An isoleucine on a strand of the Rho-binding antiterminator from Photobacterium damselae offers a binder a hydrophobic foothold beside a highly charged loop. Here the binder is a nanobody. All changes in binding are estimated from computed structures, and neither has been checked by experiment.

Target sequence: MKEYQPIACQRYDYIEIACMHHYQLTVELLDGTVIQGQAIDTKIENKQEFLLLDVSSKKEDSIIQVRLDHIHQLTVTTPNPQFTHVTIVEKNE

Starting nanobody: QLQLVESGGGLVQAGGSMRLSCAASRNIRDYSVGWHRQAPGKQRELVAKIFKSWTKYADSVKGRFTISRDNTKNTVYLQMNSLKVEDTAVYYCAAWDITTRERYWGQGTQVTVSS

The two are predicted to dock like this:
């Protein structure tokens, strides 16, 4: 369950688009956690892939790493996006 | 571990320009580096930050301030144009290690804008 599972190439394209345009996202994780932040870039570390999000407030600078295979859904809140909502990894029922 | 040293502050007339520098003791490629400021009696606020090529600014400084970095010198700059009296503050360089979630602060440099 904690072992990294590469996401499908077509799903990765949405991550790349979000980072290219620095979209503001609502990210829902497979465990139900919801994170709001601006997409910055992706990062590979120890053969795992991460989305870098700026979740900073007006007072604090905070960038977090979200492992791509933990992402259930992305919702774009930036105006006029190329996509508004996409599922990255399906939940197991 | 990471040391940050600010320079470039001082006294400047309103409408003037000033450039602050933040020299890091080692490579800052994987850090978010930014400038915060604290005016007397106010809380410290984020002014601008940079991570690789991505930048973000406080609304109060947009269009007037530009943050940039020179990775060959491990240095981050804040170019401040069209300075206002309300920009008077101590400016601090800060770095955020995105992996360890540790934050490092410089000593601060005073910027005073006179009318």
């Amino acid at each position: 369950m904690k072992e990294y599972q590469p996401i499908a190439c077509q799903r990765y394209d949405y991550i790349e688009i979000a980072c290219m345009h620095h979209y503001q996202l609502t990210v829902e994780l497979l465990d139900g956690t919801v994170i709001q932040g601006q997409a910055i870039d992706t990062k590979i570390e120890n053969k795992q892939e991460f989305l870098l999000l700026d979740v900073s407030s007006k007072k604090e600078d905070s960038i977090i790493q979200v492992r791509l295979d933990h992402i259930h859904q992305l919702t774009v809140t930036t105006p006029n996006p190329q996509f508004t909502h996409v599922t990255i990894v399906e939940k197991n029922e | 571990q990471l040391q940050l040293v600010e320079s470039g502050g001082g006294l400047v007339q309103a409408g003037g320009s000033m450039r602050l520098s933040c020299a890091a003791s080692r490579n800052i490629r994987d850090y978010s580096v930014g400038w915060h400021r604290q005016a007397p009696g106010k809380q410290r606020e984020l002014v601008a930050k940079i991570f690789k090529s991505w930048t973000k600014y406080a609304d109060s400084v947009k269009g007037r301030f530009t943050i940039s970095r020179d990775n060959t010198k491990n240095t981050v700059y804040l170019q401040m144009n069209s300075l206002k009296v309300e920009d008077t503050a101590v400016y601090y360089c800060a770095a955020w290690d995105i992996t360890t979630r540790e934050r490092y602060w410089g000593q601060g440099t005073q910027v005073t804008v006179s009318s």

Numbering is sequential along each chain. The isoleucine is target I63, against which the nanobody rests S32, F51, W96 and I98. Nanobody W54 lies across target H22, Q38, I40 and D54, while nanobody K49 forms salt bridges with target D54 and D61. Each round makes substitutions in the working design, the best nanobody so far, and is judged against it.

What does K49T+W54M do to the starting design? Computed binding goes down sharply. The variant has no reliable modeled placement, so its contacts are unknown. In CDR2, threonine cannot replace lysine's salt bridges to target D54 and D61, and methionine lacks tryptophan's flat face. Either loss could matter.

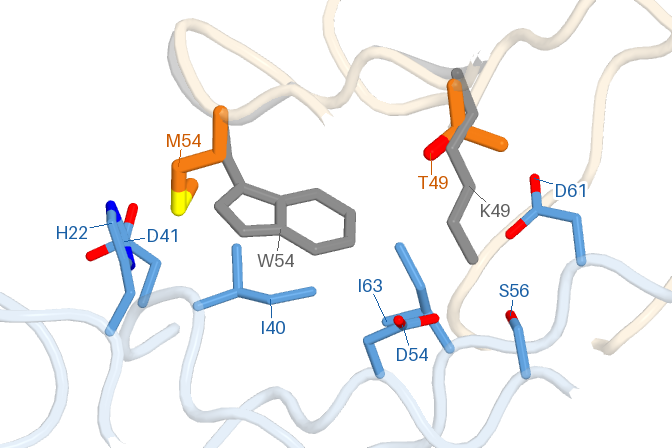
K49T+W54M is laid onto the earlier pose near target H22, I40, D54 and D61, with old side chains gray, new ones orange and target residues blue. Dashes in these pictures mark polar contacts in a single prediction; a bond that most other predictions lack is treated as absent in the text.

How does F51M+K52R, also in CDR2, fare? It ranks better and becomes the working design. M51 keeps the packing on target I40 and I63 but gives up L52. Where lysine only grazed target D41, arginine lies against it, forms a salt bridge and hydrogen-bonds to the T42 backbone. That reach plausibly helps, though the substitutions arrive together and other contacts shift, with nanobody S53 gaining a hydrogen bond to target H22.

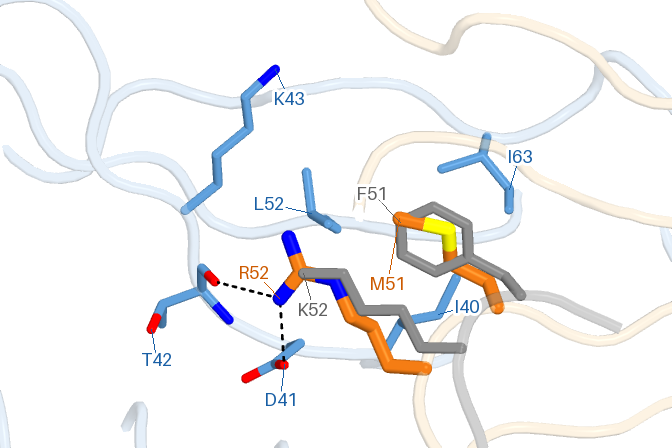
F51M+K52R is shown with target I40, D41, T42, L52 and I63.

What happens with R101L+R103E in CDR3? The model finds binding far less likely and cannot place the variant with confidence. R101 had no stable partner, but R103 formed salt bridges with target E60 and D61. A glutamate there would probably be repelled by that acidic pair.

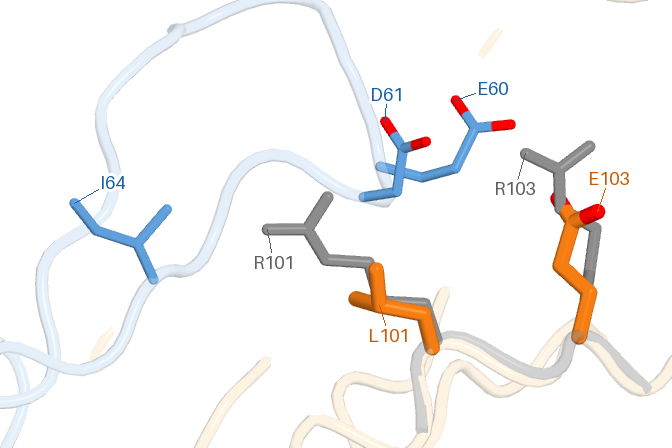
R101L+R103E is overlaid on the earlier pose beside target E60 and D61.

Where does M51W+W54N+R103Y land? It ranks far worse, without a dependable pose. Tryptophan may crowd target I40 and I63 where methionine fitted, asparagine offers much less surface than W54, and tyrosine lacks the charge that paired with target E60 and D61. Their effects cannot be separated.

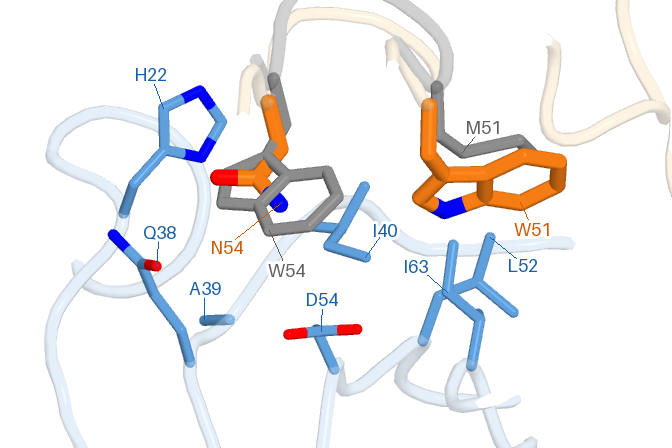
M51W+W54N is set on the earlier pose among target H22, Q38, I40 and I63.

What comes of K49R+T99V? Computed binding goes down. R49 keeps the salt bridge to target D54 and adds one to D61, while trading hydrogen bonds to K59 and S62 for one to S56. Valine, lacking threonine's hydroxyl, loses the hydrogen bond to target K43. Nanobody I98 also loses its backbone bond to target Q65, and the losses may outweigh the added charge pairing.

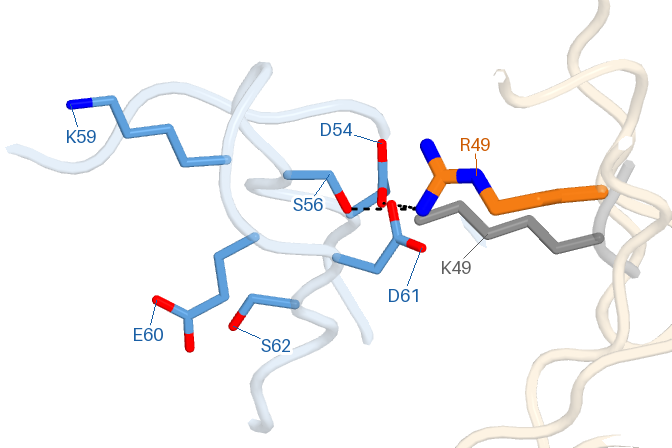
K49R appears with target D54, S56, K59, D61 and S62.

Does M51V+W96Q change the ranking? It stays about level, and the working design is kept. Valine touches target I40 and I63 as methionine did, suggesting that a smaller hydrophobic group can serve. In CDR3, tryptophan's packing on target E60 and D61 gives way to a hydrogen bond from glutamine to the I63 backbone.

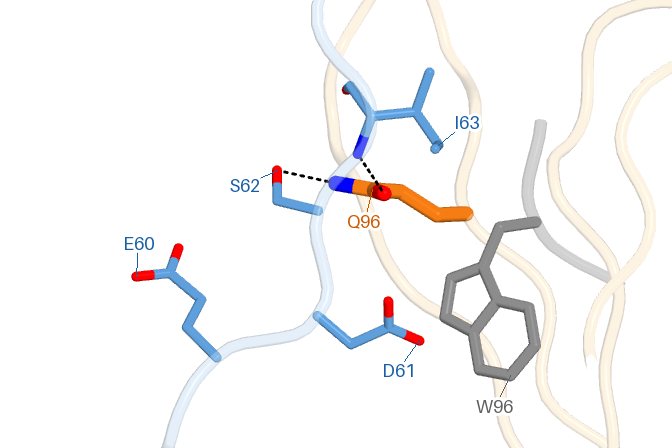
W96Q is drawn beside target E60, D61, S62 and I63.

How does R29H+S32A+T99V compare? It is less likely to bind, by the model. R29 and S32, in CDR1, only brushed the target, and their replacements do little there. The hydrogen bonds to target K43 and Q65 disappear again. Both rounds containing T99V lose ground, which points to the hydroxyl without isolating it.

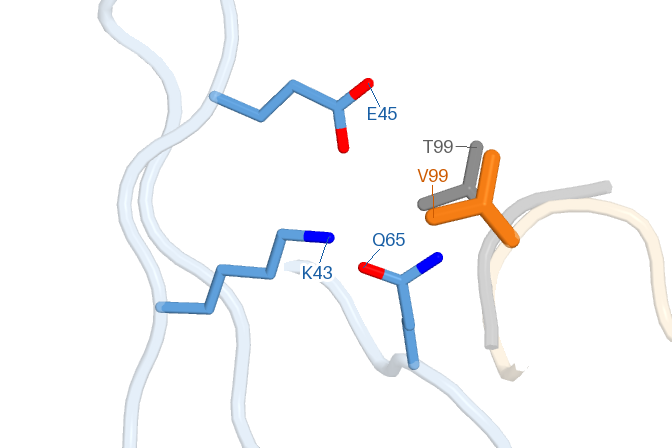
T99V is shown near target K43, E45 and Q65.

What is the effect of I98Q+R101W? Computed binding falls steeply, and no trustworthy pose emerges. I98 sat against target L52 and I63, a nonpolar surface that probably suits glutamine poorly. R101 had no lasting contact to lose, although a bulky tryptophan could cause trouble of its own.

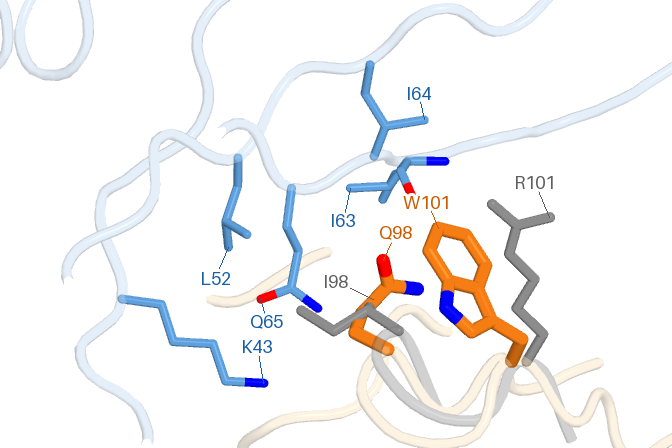
I98Q+R101W appears with target L52, I63 and Q65.

How does CDR2 take S53T+W54K+K56Q? The variant ranks far worse, and its placement is uncertain. Previously S53 hydrogen-bonded to target H22, K56 leaned on target S57, and W54 covered the patch around target I40. Exchanging that broad ring for a flexible, charged chain is a likely cost, though the other substitutions may contribute.

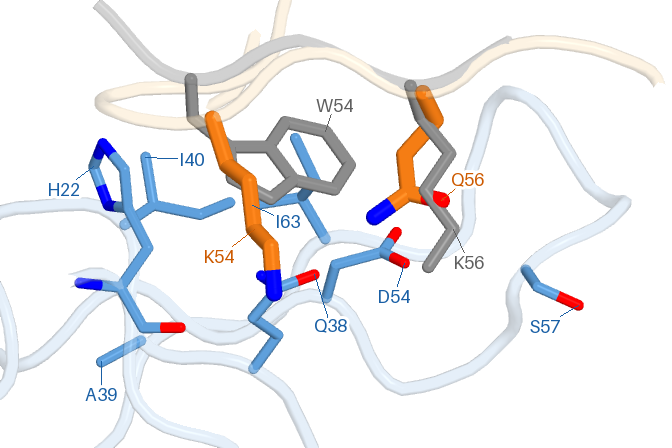
W54K+K56Q is laid onto the earlier pose near target H22, I40, D54 and S57.

What about R52D+W54Y+I98F? Predicted binding goes far down, leaving no reliable structure to inspect. Aspartate puts a negative charge where arginine paired with target D41, so repulsion is plausible. Tyrosine keeps a ring at position 54 but adds a hydroxyl, and phenylalanine may fit target L52 and I63 less well than isoleucine.

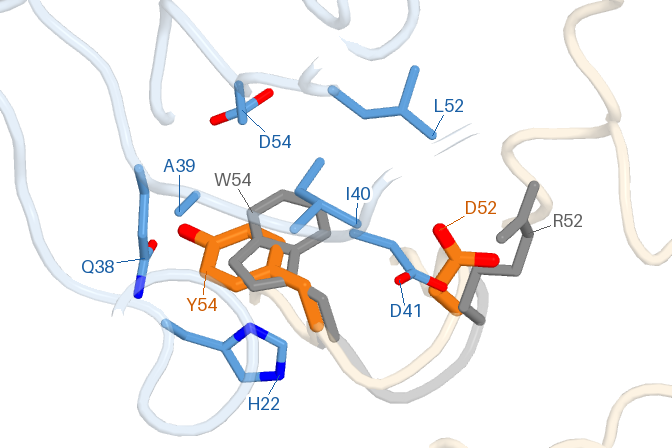
R52D+W54Y is overlaid on the earlier pose by target H22, Q38, I40 and D41.

Which way does S32V+W54Q+I98Q move the design? It ranks far worse, and the model settles on no clear pose. S32 made only glancing contact, whereas W54 and I98 covered target I40, L52 and I63 between them. Polar glutamines presumably bury that surface less favorably.

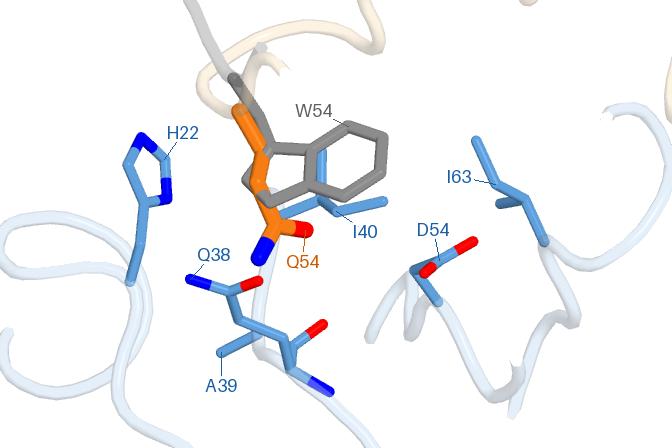
W54Q is placed on the earlier pose against target H22, Q38, I40 and D54.

What follows from S53T+W54F+W96Y? Computed binding goes up sharply, and this becomes the working design. T53 retains the hydrogen bond to target H22, and F54 covers the same residues as tryptophan, minus the hydrogen bond to target Q38. Y96 rests on target S62 and I63, where tryptophan had met E60 and D61.

Elsewhere, nanobody S32 regains a hydrogen bond to target D61, and framework residue L46 touches D61 and bonds backbone to backbone with target K58. The smaller rings may let the target loop settle closer, but no single substitution can take the credit.

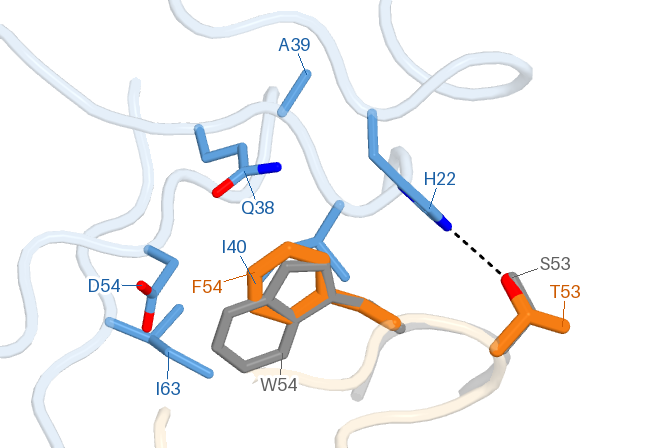
S53T+W54F is shown with target H22, Q38, I40 and D54.

How does this design respond to F54Y+Y96G? It becomes far less likely to bind, by the model. Y54 keeps the packing and adds hydrogen bonds to target Q38 and D54. Glycine, however, abandons target S62 and I63, and the loop contacts just gained by nanobody S32 and L46 vanish. The added hydrogen bonds apparently fail to compensate, and burying a hydroxyl may carry its own cost.

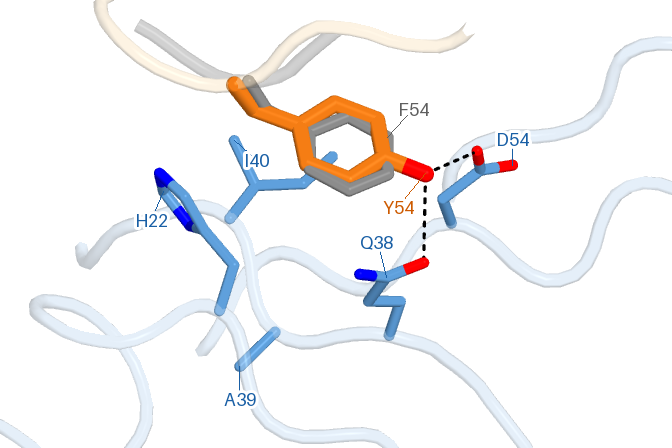
F54Y is drawn among target H22, Q38, I40 and D54.

What does Y96R+I98V do in CDR3? It ranks far worse. Arginine replaces the ring's packing on target S62 and I63 with a hydrogen bond to the D61 backbone. The shorter valine still meets target I63 but loses L52 and the bond to Q65. Nanobody L46 also lets go of the loop. Thinner hydrophobic cover is a reasonable explanation.

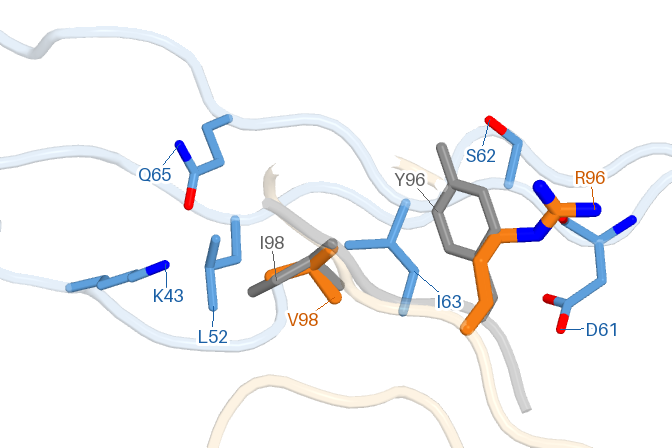
Y96R+I98V appears beside target L52, D61, S62, I63 and Q65.

How does R52G+R103Y turn out? Computed binding drops a long way. Glycine gives up arginine's hold on target D41 and T42. Y103 hydrogen-bonds to target D61 but cannot keep the salt bridge to E60. Both substitutions remove a positive charge facing an acid, which probably accounts for much of the decline.

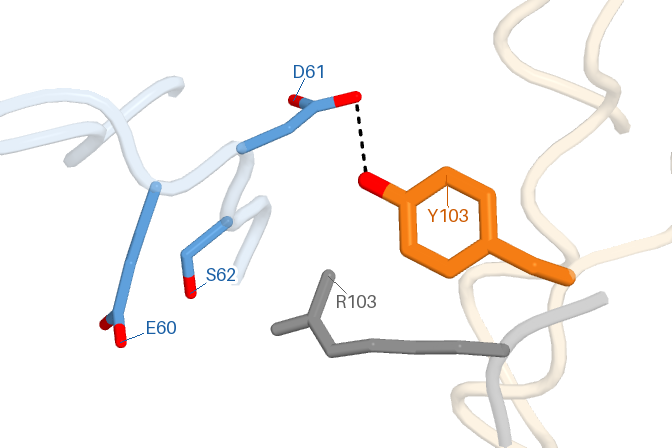
R103Y is shown next to target E60, D61 and S62.

Where does Y96S+I98L+R103N stand? It ranks far worse. Neither S96 nor N103 keeps a steady contact, so the ring packing and the salt bridge to target E60 are gone. Leucine preserves the contacts with target I63 and Q65 but misses L52, hinting that shape matters as well as hydrophobicity.

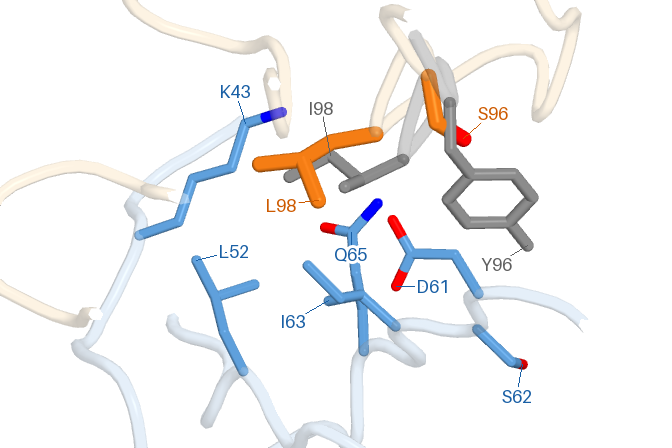
Y96S+I98L is drawn with target L52, S62, I63 and Q65.

The best design overall carries F51M+K52R+S53T+W54F+W96Y. It ranks far better than the start, and its interface is predicted with confidence.

Final nanobody: QLQLVESGGGLVQAGGSMRLSCAASRNIRDYSVGWHRQAPGKQRELVAKIMRTFTKYADSVKGRFTISRDNTKNTVYLQMNSLKVEDTAVYYCAAYDITTRERYWGQGTQVTVSS

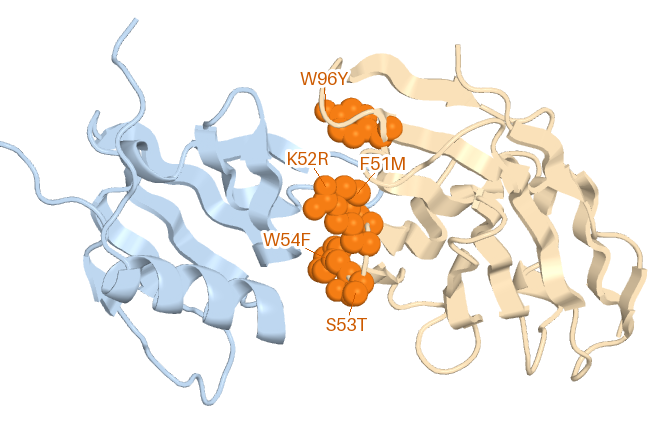
The whole final complex shows the target in pale blue and the nanobody in pale orange, with side chains that differ from the start as orange spheres.

The predictions favor a binder that covers target I40, L52 and I63 with well-fitted hydrophobic groups. On the nanobody, that means methionine or perhaps valine at 51, phenylalanine at 54, tyrosine at 96 and isoleucine at 98. Around this core they favor positive charges facing the target's acids: K49 toward D54 and D61, R52 toward D41, K56 toward D54, and R103 toward E60. Small hydroxyl side chains at nanobody 32, 53 and 99 supply hydrogen bonds to target D61, H22 and K43, respectively.

The modeled results argue against acidic or neutral replacements for the arginines at 52 and 103, nonaromatic residues or tyrosine at 54, tiny side chains at 96, departures from isoleucine at 98, and loss of the hydroxyl at 99. Because every round combines substitutions, these preferences are inferences. They suggest that an extra hydrogen bond or salt bridge is worth having only when the surrounding packing survives.